Design review of a minibinder against phosphoglycerate/bisphosphoglycerate mutase

The starting design is a helical minibinder of 84 residues that sits against phosphoglycerate/bisphosphoglycerate mutase mainly through its fourth helix, with helices 1 and 5 also making contact.

Target sequence: MPTIYYVRHGKTEWNALGRFQGLQDIPLNDLGRAEAVKAGDILRKLLAREGRDPFGLGFVTSPLIRARGTMELMRGALDLSPHDYSVDDRLREVGYGHWEGLTLAEMKAANPDVFAAREADKWSVAPPGGESYASATARLRDWYRSLRTSTVAVAHSGTARALMAVLGLQTAQAAASLRIEQGAVYVLGEGEMIKHG

Starting design: MSETEIEELKNAIRIYAKQFAPKEYAEEVIKEIKKIEDADELISIFKEVFKKTGATISIVDDLFEAFGFNSDYLDNSLLSYLAQ

The predicted pose of the binder on its target:
């Protein structure tokens, strides 16, 4: 089983405003860039302790600019070429559809019945025009099965929630409420998730 | 908590209160937290805001996802409170 070093992209201005991003292509802010460097420093120390050569790892991101920017800064912190990574659309964030750009209060005001239904079952109920976590699992299972080597993956919070269920590390209910912090490195493998940083 | 983490916690309090609390109460909370640099004191205020607004674990988890807060600190302080 390959080890996954999972990093949630650094913060954007929409994180700072409490607005849900989904597939909207919002760039890192200054704090998010600092978080990407911090995650790179954590990863460098982890790989050194494990005796692992970074050149032996895969590096892959979501196509969204906040994930690619995080990867490039992390690779710089590892003294690697910033652009020598792959992009995989299967790692994109869970789509929030009509709720993209909204705060929680705006979502509730716009679609009170869907908001309440999703609050009761975040796993199965999708935002209007978006994805449920359940529906995202198929593309993440396919991605996981495609891995041939231990991999550094930069992606998103919703992506992580679906991935935890795919890996059998969380039940669907627990995964729907999982929080993945920015500026940390999560090591996934051997039936566990370990946060560093 | 670092100075950055303290400011992020204050921002989360401001944004949550503006969205879910009555306007006058939200304004009082925002004014009150400006001078506070103690994380435990800010957490206590956030719990009071959650109580007054009827916060649920689901809404708070979504807020924390949007902001990317440090879950270890907040799980021990805030989410345990809401689970009661």
């Amino acid at each position: 089983m390959p080890t996954i070093y999972y990093v949630r992209h650094g913060k954007t201005e929409w994180n700072a405003l409490g607005r849900f991003q989904g597939l909207q292509d919002i760039p890192l802010n200054d704090l998010g860039r600092a978080e990407a460097v911090k995650a790179g420093d954590i990863l460098r120390k982890l790989l050194a302790r494990e005796g692992r050569d970074p050149f032996g790892l895969g590096f892959v991101t979501s196509p969204l600019i906040r994930a690619r920017g995080t990867m490039e800064l992390m690779r710089g912190a590892l003294d690697l070429s910033p652009h020598d990574y792959s992009v995989d659309d299967r790692l994109r964030e869970v789509g929030y559809g009509h709720w993209e750009g909204l705060t929680l209060a705006e979502m509730k005001a716009a679609n009170p019945d869907v908001f309440a239904a999703r609050e009761a079952d975040k796993w199965s109920v999708a935002p209007p025009g978006g994805e449920s976590y359940a529906s995202a699992t198929a593309r993440l299972r396919d991605w996981y099965r495609s891995l041939r080597t231990s991999t550094v993956a930069v992606a998103h919070s919703g992506t992580a929630r679906a991935l935890m269920a795919v890996l059998g590390l969380q039940t669907a209910q627990a995964a729907a409420s999982l929080r993945i912090e920015q500026g940390a490195v999560y090591v996934l493998g051997e039936g566990e998730m370990i946060k560093h940083g | 908590m670092s100075e950055t983490e303290i400011e992020e916690l204050k921002n989360a309090i401001r944004i949550y209160a503006k969205q879910f609390a009555p306007k006058e109460y939200a304004e009082e909370v925002i004014k009150e937290i400006k001078k506070i640099e103690d994380a435990d004191e800010l957490i206590s205020i956030f719990k009071e805001v959650f109580k007054k607004t009827g916060a649920t674990i689901s809404i708070v988890d979504d807020l924390f996802e949007a902001f990317g807060f440090n879950s270890d600190y907040l799980d021990n302080s805030l989410l345990s409170y809401l689970a009661q």

Binder helix 4 meets both nonpolar target residues, including Phe20, Leu104 and Phe115, and basic ones, including Arg118, Lys122 and Arg161. Helix 1 lies against the target around Leu17 and Ala105, while helix 5 reaches target Arg179 and Lys195. All structures and binding outcomes here come from prediction, and none has been measured.

Step 1. With p.Asp62Ala and p.Ser71Arg, the binder ranks far worse than the start, which remains the working design. Binder Asp62 normally forms salt bridges with target Arg118 and Lys122, and binder Ser71 hydrogen-bonds to target Glu181. The variant cannot be placed reliably, so its contacts are unknown. Losing the carboxylate is a plausible cause, though a new arginine beside target Arg179 could also hurt.

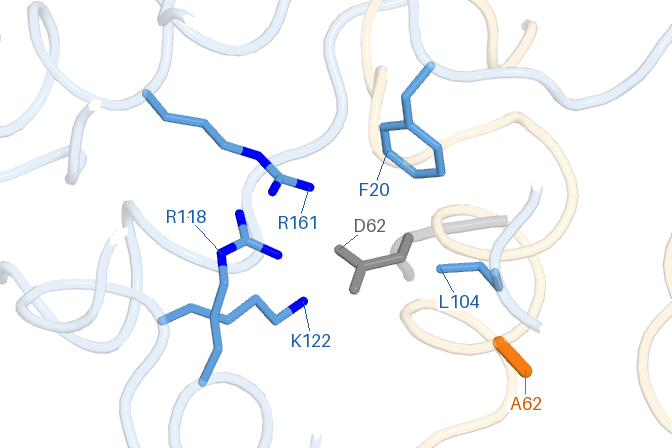
Binder p.Asp62Ala is laid onto the earlier pose near target Arg118, Lys122 and Arg161, with the old side chain gray, the new one orange and target residues blue. Dashes in these pictures mark polar contacts in a single prediction; a bond that most other predictions lack is treated as absent in the text.

Step 2. Pairing p.Asp62Ala with p.Phe64Asn is predicted to impair binding severely, and neither is kept. The same carboxylate disappears, along with the binder ring that rests on target Arg179, and again no dependable pose emerges. The shared change points toward binder Asp62, without isolating it.

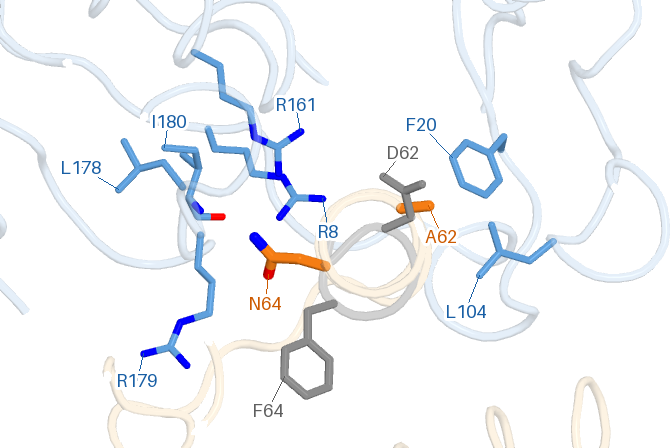
Binder p.Asp62Ala and p.Phe64Asn are shown with target Phe20, Leu104, Arg161 and Arg179.

Step 3. The changes p.Glu65Lys and p.Asp75Glu rank far worse and are dropped. In the working design, binder Glu65 pairs with target Arg161 and hydrogen-bonds to target Ser157, while binder Asp75 pairs with target Arg179. The variant's placement is uncertain. Position 75 keeps its charge, so the likelier problem is a positive lysine facing target Arg8 and Arg161.

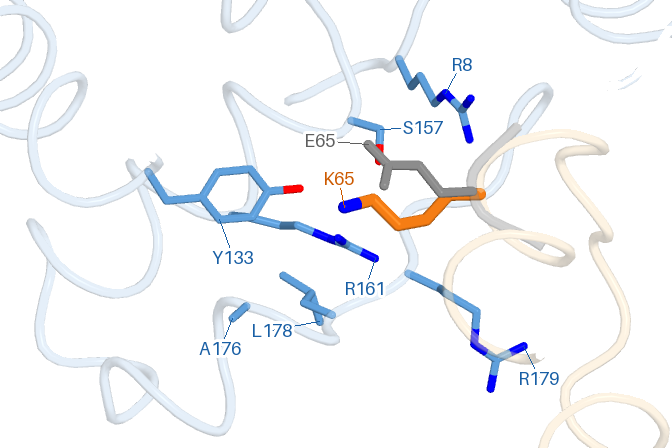
Binder p.Glu65Lys is overlaid on the earlier pose near target Arg8, Ser157 and Arg161.

Step 4. A binder carrying p.Ile59Val and p.Glu65Asp is predicted to bind better and becomes the working design. Binder Val59 still touches target Phe115 but no longer Glu119. The shorter acid at binder position 65 keeps its hydrogen bonds and switches its salt bridge from target Arg161 to Arg8. It also no longer sits close to the negative charge of target Glu93, and binder Asp62 picks up target Arg161. Better charge pairing may explain the gain, although the valine could contribute.

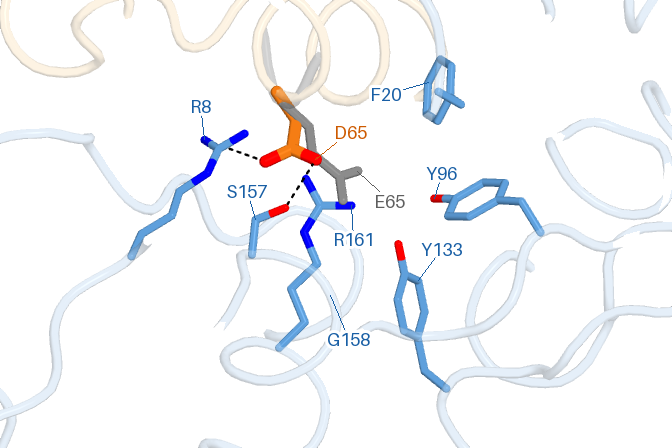
Binder p.Glu65Asp is shown among target Arg8, Ser157 and Arg161.

Step 5. Together, p.Gln19Phe and p.Phe67Asn rank far worse and are set aside. Binder Phe19 reaches target Leu104 and Phe115 but gives up glutamine's hydrogen bond to the target Ala105 backbone. Binder Asn67 only grazes the stretch that the ring covers in the working design, target Ala16 to Gly18. Binder Asn11, Ile15 and Phe20 also lose contacts, suggesting that helix 1 is less well seated.

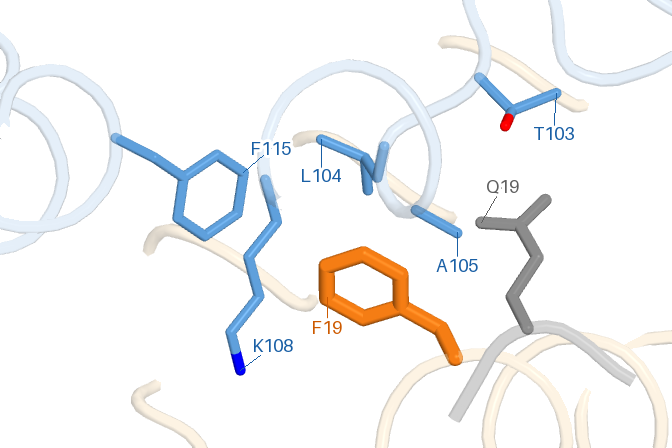
Binder p.Gln19Phe appears beside target Thr103, Leu104, Ala105 and Phe115.

Step 6. The pair p.Ala66Phe and p.Asp75Gln is predicted to bind worse, so the working design stands. Binder Phe66 keeps its backbone hydrogen bond to target Asn15 and adds contact with target Leu104 and Met107. Binder Gln75 holds target Arg179 by a hydrogen bond in place of a salt bridge. Because binder Asn11, Asp62 and Phe67 each lose a contact, the large ring may be gaining surface by displacing other parts of the interface.

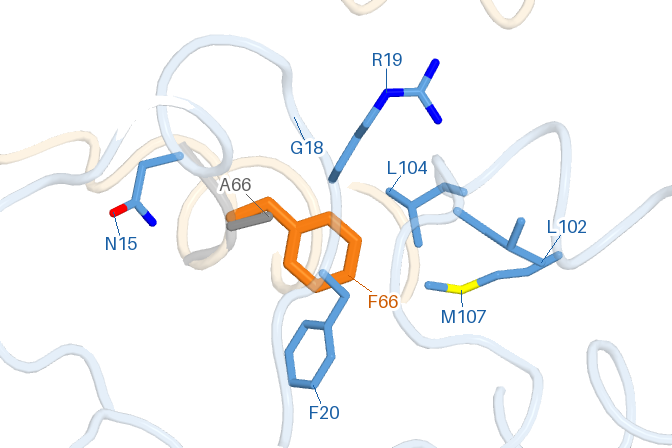
Binder p.Ala66Phe is drawn with target Asn15, Gly18, Phe20, Leu104 and Met107.

Step 7. Introducing p.Gln19Lys and p.Ala66Val is predicted to impair binding greatly, and both are discarded. Binder Lys19 finds no lasting partner, leaving target Thr103 and Ala105, whereas binder Val66 keeps the contacts of alanine. The visible loss is at position 19, though a branched side chain might also fit poorly against target Gly18 and Phe20.

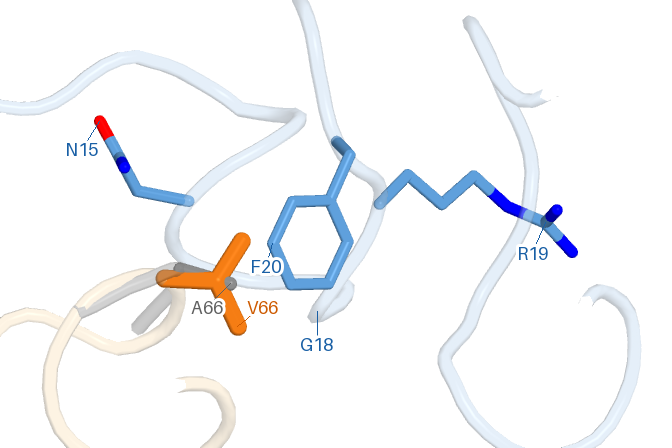
Binder p.Ala66Val is shown next to target Asn15, Gly18 and Phe20.

Step 8. With p.Phe67His and p.Asp75Glu, the variant ranks worse and is not carried forward. Binder His67 retains target Gly18 but loses Ala16 and Leu17, and binder Glu75 only brushes target Arg179, without the salt bridge. Binder Asn11 and Ile15 also release target Ala16 and Leu17. The smaller, more polar ring probably covers this patch less well, but either change could be responsible.

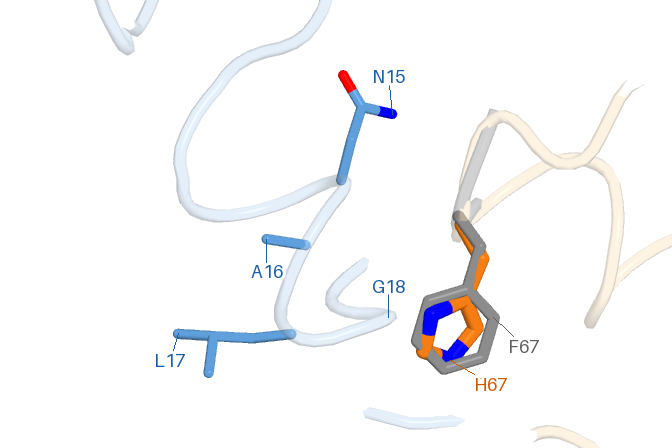
Binder p.Phe67His appears with target Asn15, Ala16, Leu17 and Gly18.

Step 9. The combination of p.Leu63Trp and p.Ser71Gln is predicted to bind worse, leaving the working design in place. Binder Trp63 touches target Leu104 as leucine does, while binder Gln71 lacks serine's hydrogen bonds to target Glu181. Helix 1 contacts rearrange: binder Gln19 gains a bond to the target Leu17 backbone, but binder Asn11 and Ile15 lose their partners. Extra bulk at either changed site may shift the binder.

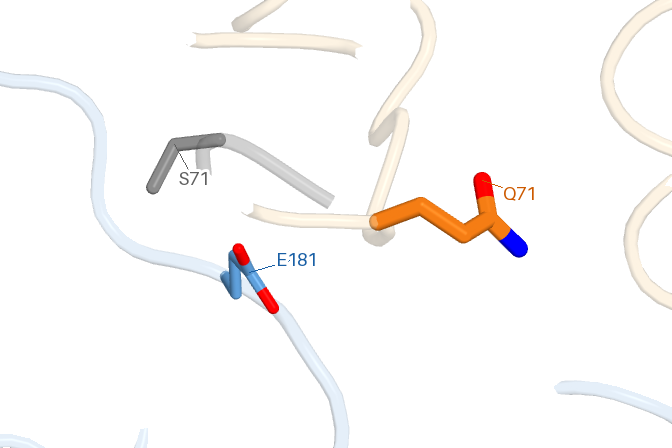
Binder p.Ser71Gln is shown by target Glu181, with the old binder laid onto the new pose.

Step 10. The changes p.Phe64Ile and p.Asp75Asn rank far better, and both enter the working design. Binder position 64 goes from having no stable contact to lightly touching target Arg179. Binder Asn75 lies against that arginine without a salt bridge, and new hydrogen bonds join binder Asn76 to target Arg179 and binder Asn70 to target Gln182. Meanwhile binder Asp62 loses target Arg161, and binder Leu63 loses target Leu104. A better fit around helix 5 may outweigh these losses, but neither change can be credited alone.

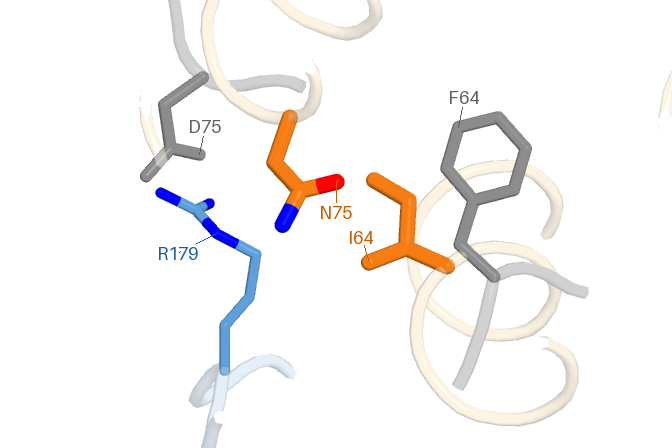
Binder p.Asp75Asn and p.Phe64Ile are shown near target Arg179, with the old binder laid onto the new pose.

Step 11. Adding p.Asp61Asn and p.Phe67His is predicted to impair binding, and neither is retained. Binder Asn61 hydrogen-bonds to target Arg179 and the Ser177 backbone, where aspartate bonds only to Ser177, and binder Ser58 also gains hydrogen bonds. However, binder His67 loses target Ala16, and binder Asn11, Ile15 and Gln19 each lose a contact. The new polar bonds apparently do not compensate.

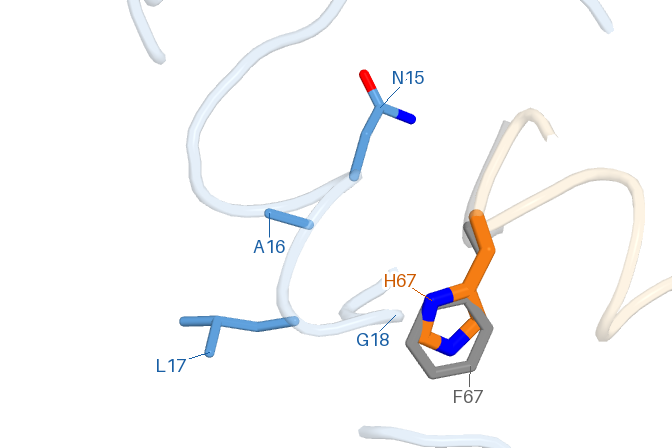
Binder p.Phe67His is drawn against the target stretch from Asn15 to Gly18.

Step 12. A variant with p.Gln19Val and p.Thr56Trp ranks far worse and is dropped. In the working design, binder Gln19 hydrogen-bonds to target Thr103, and binder Thr56 to target Glu119. No trustworthy pose is available for comparison. Valine has no polar side-chain group and tryptophan is much bulkier than threonine, so both bonds may be lost.

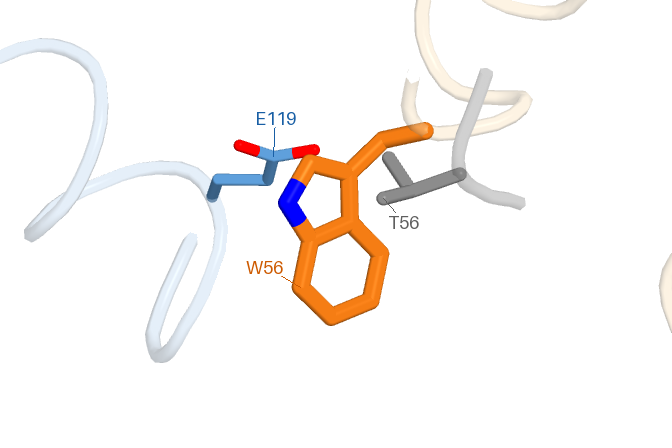
Binder p.Thr56Trp is overlaid on the earlier pose beside target Glu119.

Step 13. With p.Arg14Lys and p.Asp61Asn, the binder ranks about the same, and the working design is unchanged. Neither side chain at binder position 14 engages the target consistently. Binder Asn61 exchanges the hydrogen bond to target Ser177 for glancing contacts. This tolerance suggests that the histidine accounts for the decline in step 11.

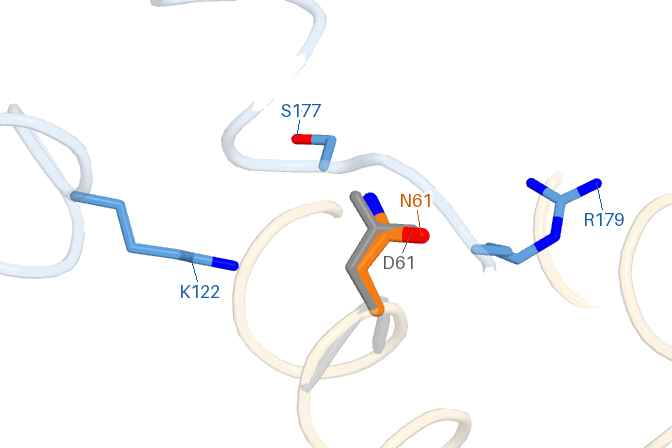
Binder p.Asp61Asn is shown with target Lys122, Ser177 and Arg179.

Step 14. The pair p.Pro22Glu and p.Phe67His is predicted to bind worse and is not adopted. Binder position 22 has no persistent target contact before or after. Binder His67 keeps only target Gly18, and binder Asn11 and Ile15 again lose their contacts. Gains elsewhere, including a salt bridge from binder Asp61 to target Lys122, seem insufficient to replace the phenyl ring.

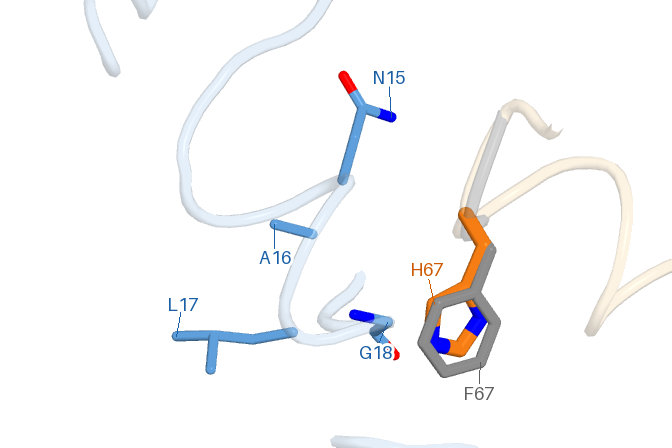
Binder p.Phe67His is pictured alongside target Ala16, Leu17 and Gly18.

Step 15. Combining p.Glu32Arg with p.Phe67His ranks far worse, so the working design stays. Binder position 32 has no regular target partner in either form. Binder His67 hydrogen-bonds to the target Asn15 backbone but leaves target Ala16 and Leu17, while binder Gln19 and Asn70 lose their bonds to target Thr103 and Gln182. The contacts do not explain why this drop exceeds those of the other histidine variants.

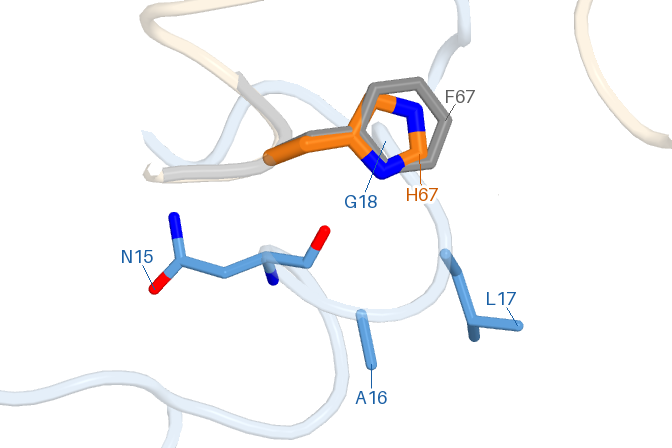
Binder p.Phe67His is shown near target Asn15, Ala16, Leu17 and Gly18.

The best design overall comes from step 10 and carries p.Ile59Val, p.Phe64Ile, p.Glu65Asp and p.Asp75Asn. It ranks far better than the start, and its interface is predicted with confidence.

Final design: MSETEIEELKNAIRIYAKQFAPKEYAEEVIKEIKKIEDADELISIFKEVFKKTGATISVVDDLIDAFGFNSDYLNNSLLSYLAQ

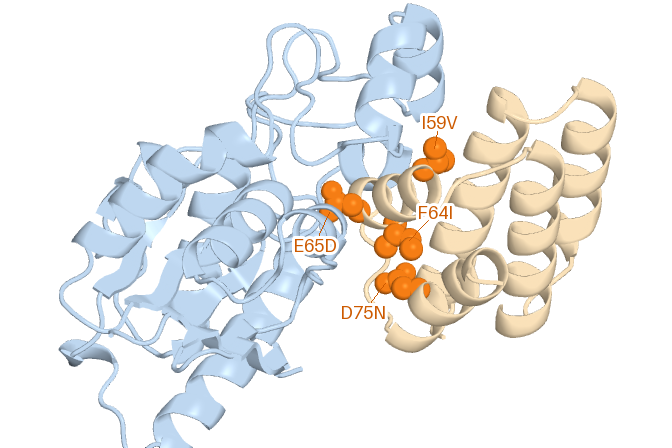
The whole final complex shows the target in pale blue, the binder in pale orange and side chains that differ from the start as orange spheres.

The predictions favor aspartates at binder positions 62 and 65, the first facing target Arg118 and Lys122 and the second target Arg8 and Ser157. Beside them they favor a small alanine at binder position 66, against target Gly18 and Phe20, and phenylalanine at 67, covering target Ala16 to Gly18. Binder Gln19 and Thr56 supply hydrogen bonds worth preserving, and binder Val59 suffices against target Phe115. Near target Arg179, the preferred combination is binder Ile64 with a neutral Asn75, accompanied by hydrogen bonds from binder Asn70 and Asn76. Binder positions 14 and 61 appear to tolerate conservative changes.

Since changes always come in pairs, these preferences for single positions are inferences. The predictions argue against removing the charge at binder position 62, reversing it at 65, putting a polar residue at 67, or replacing Gln19 with a hydrophobic or basic residue. They also disfavor larger side chains at binder positions 56, 63, 66 and 71, even where the added bulk reaches more of the target.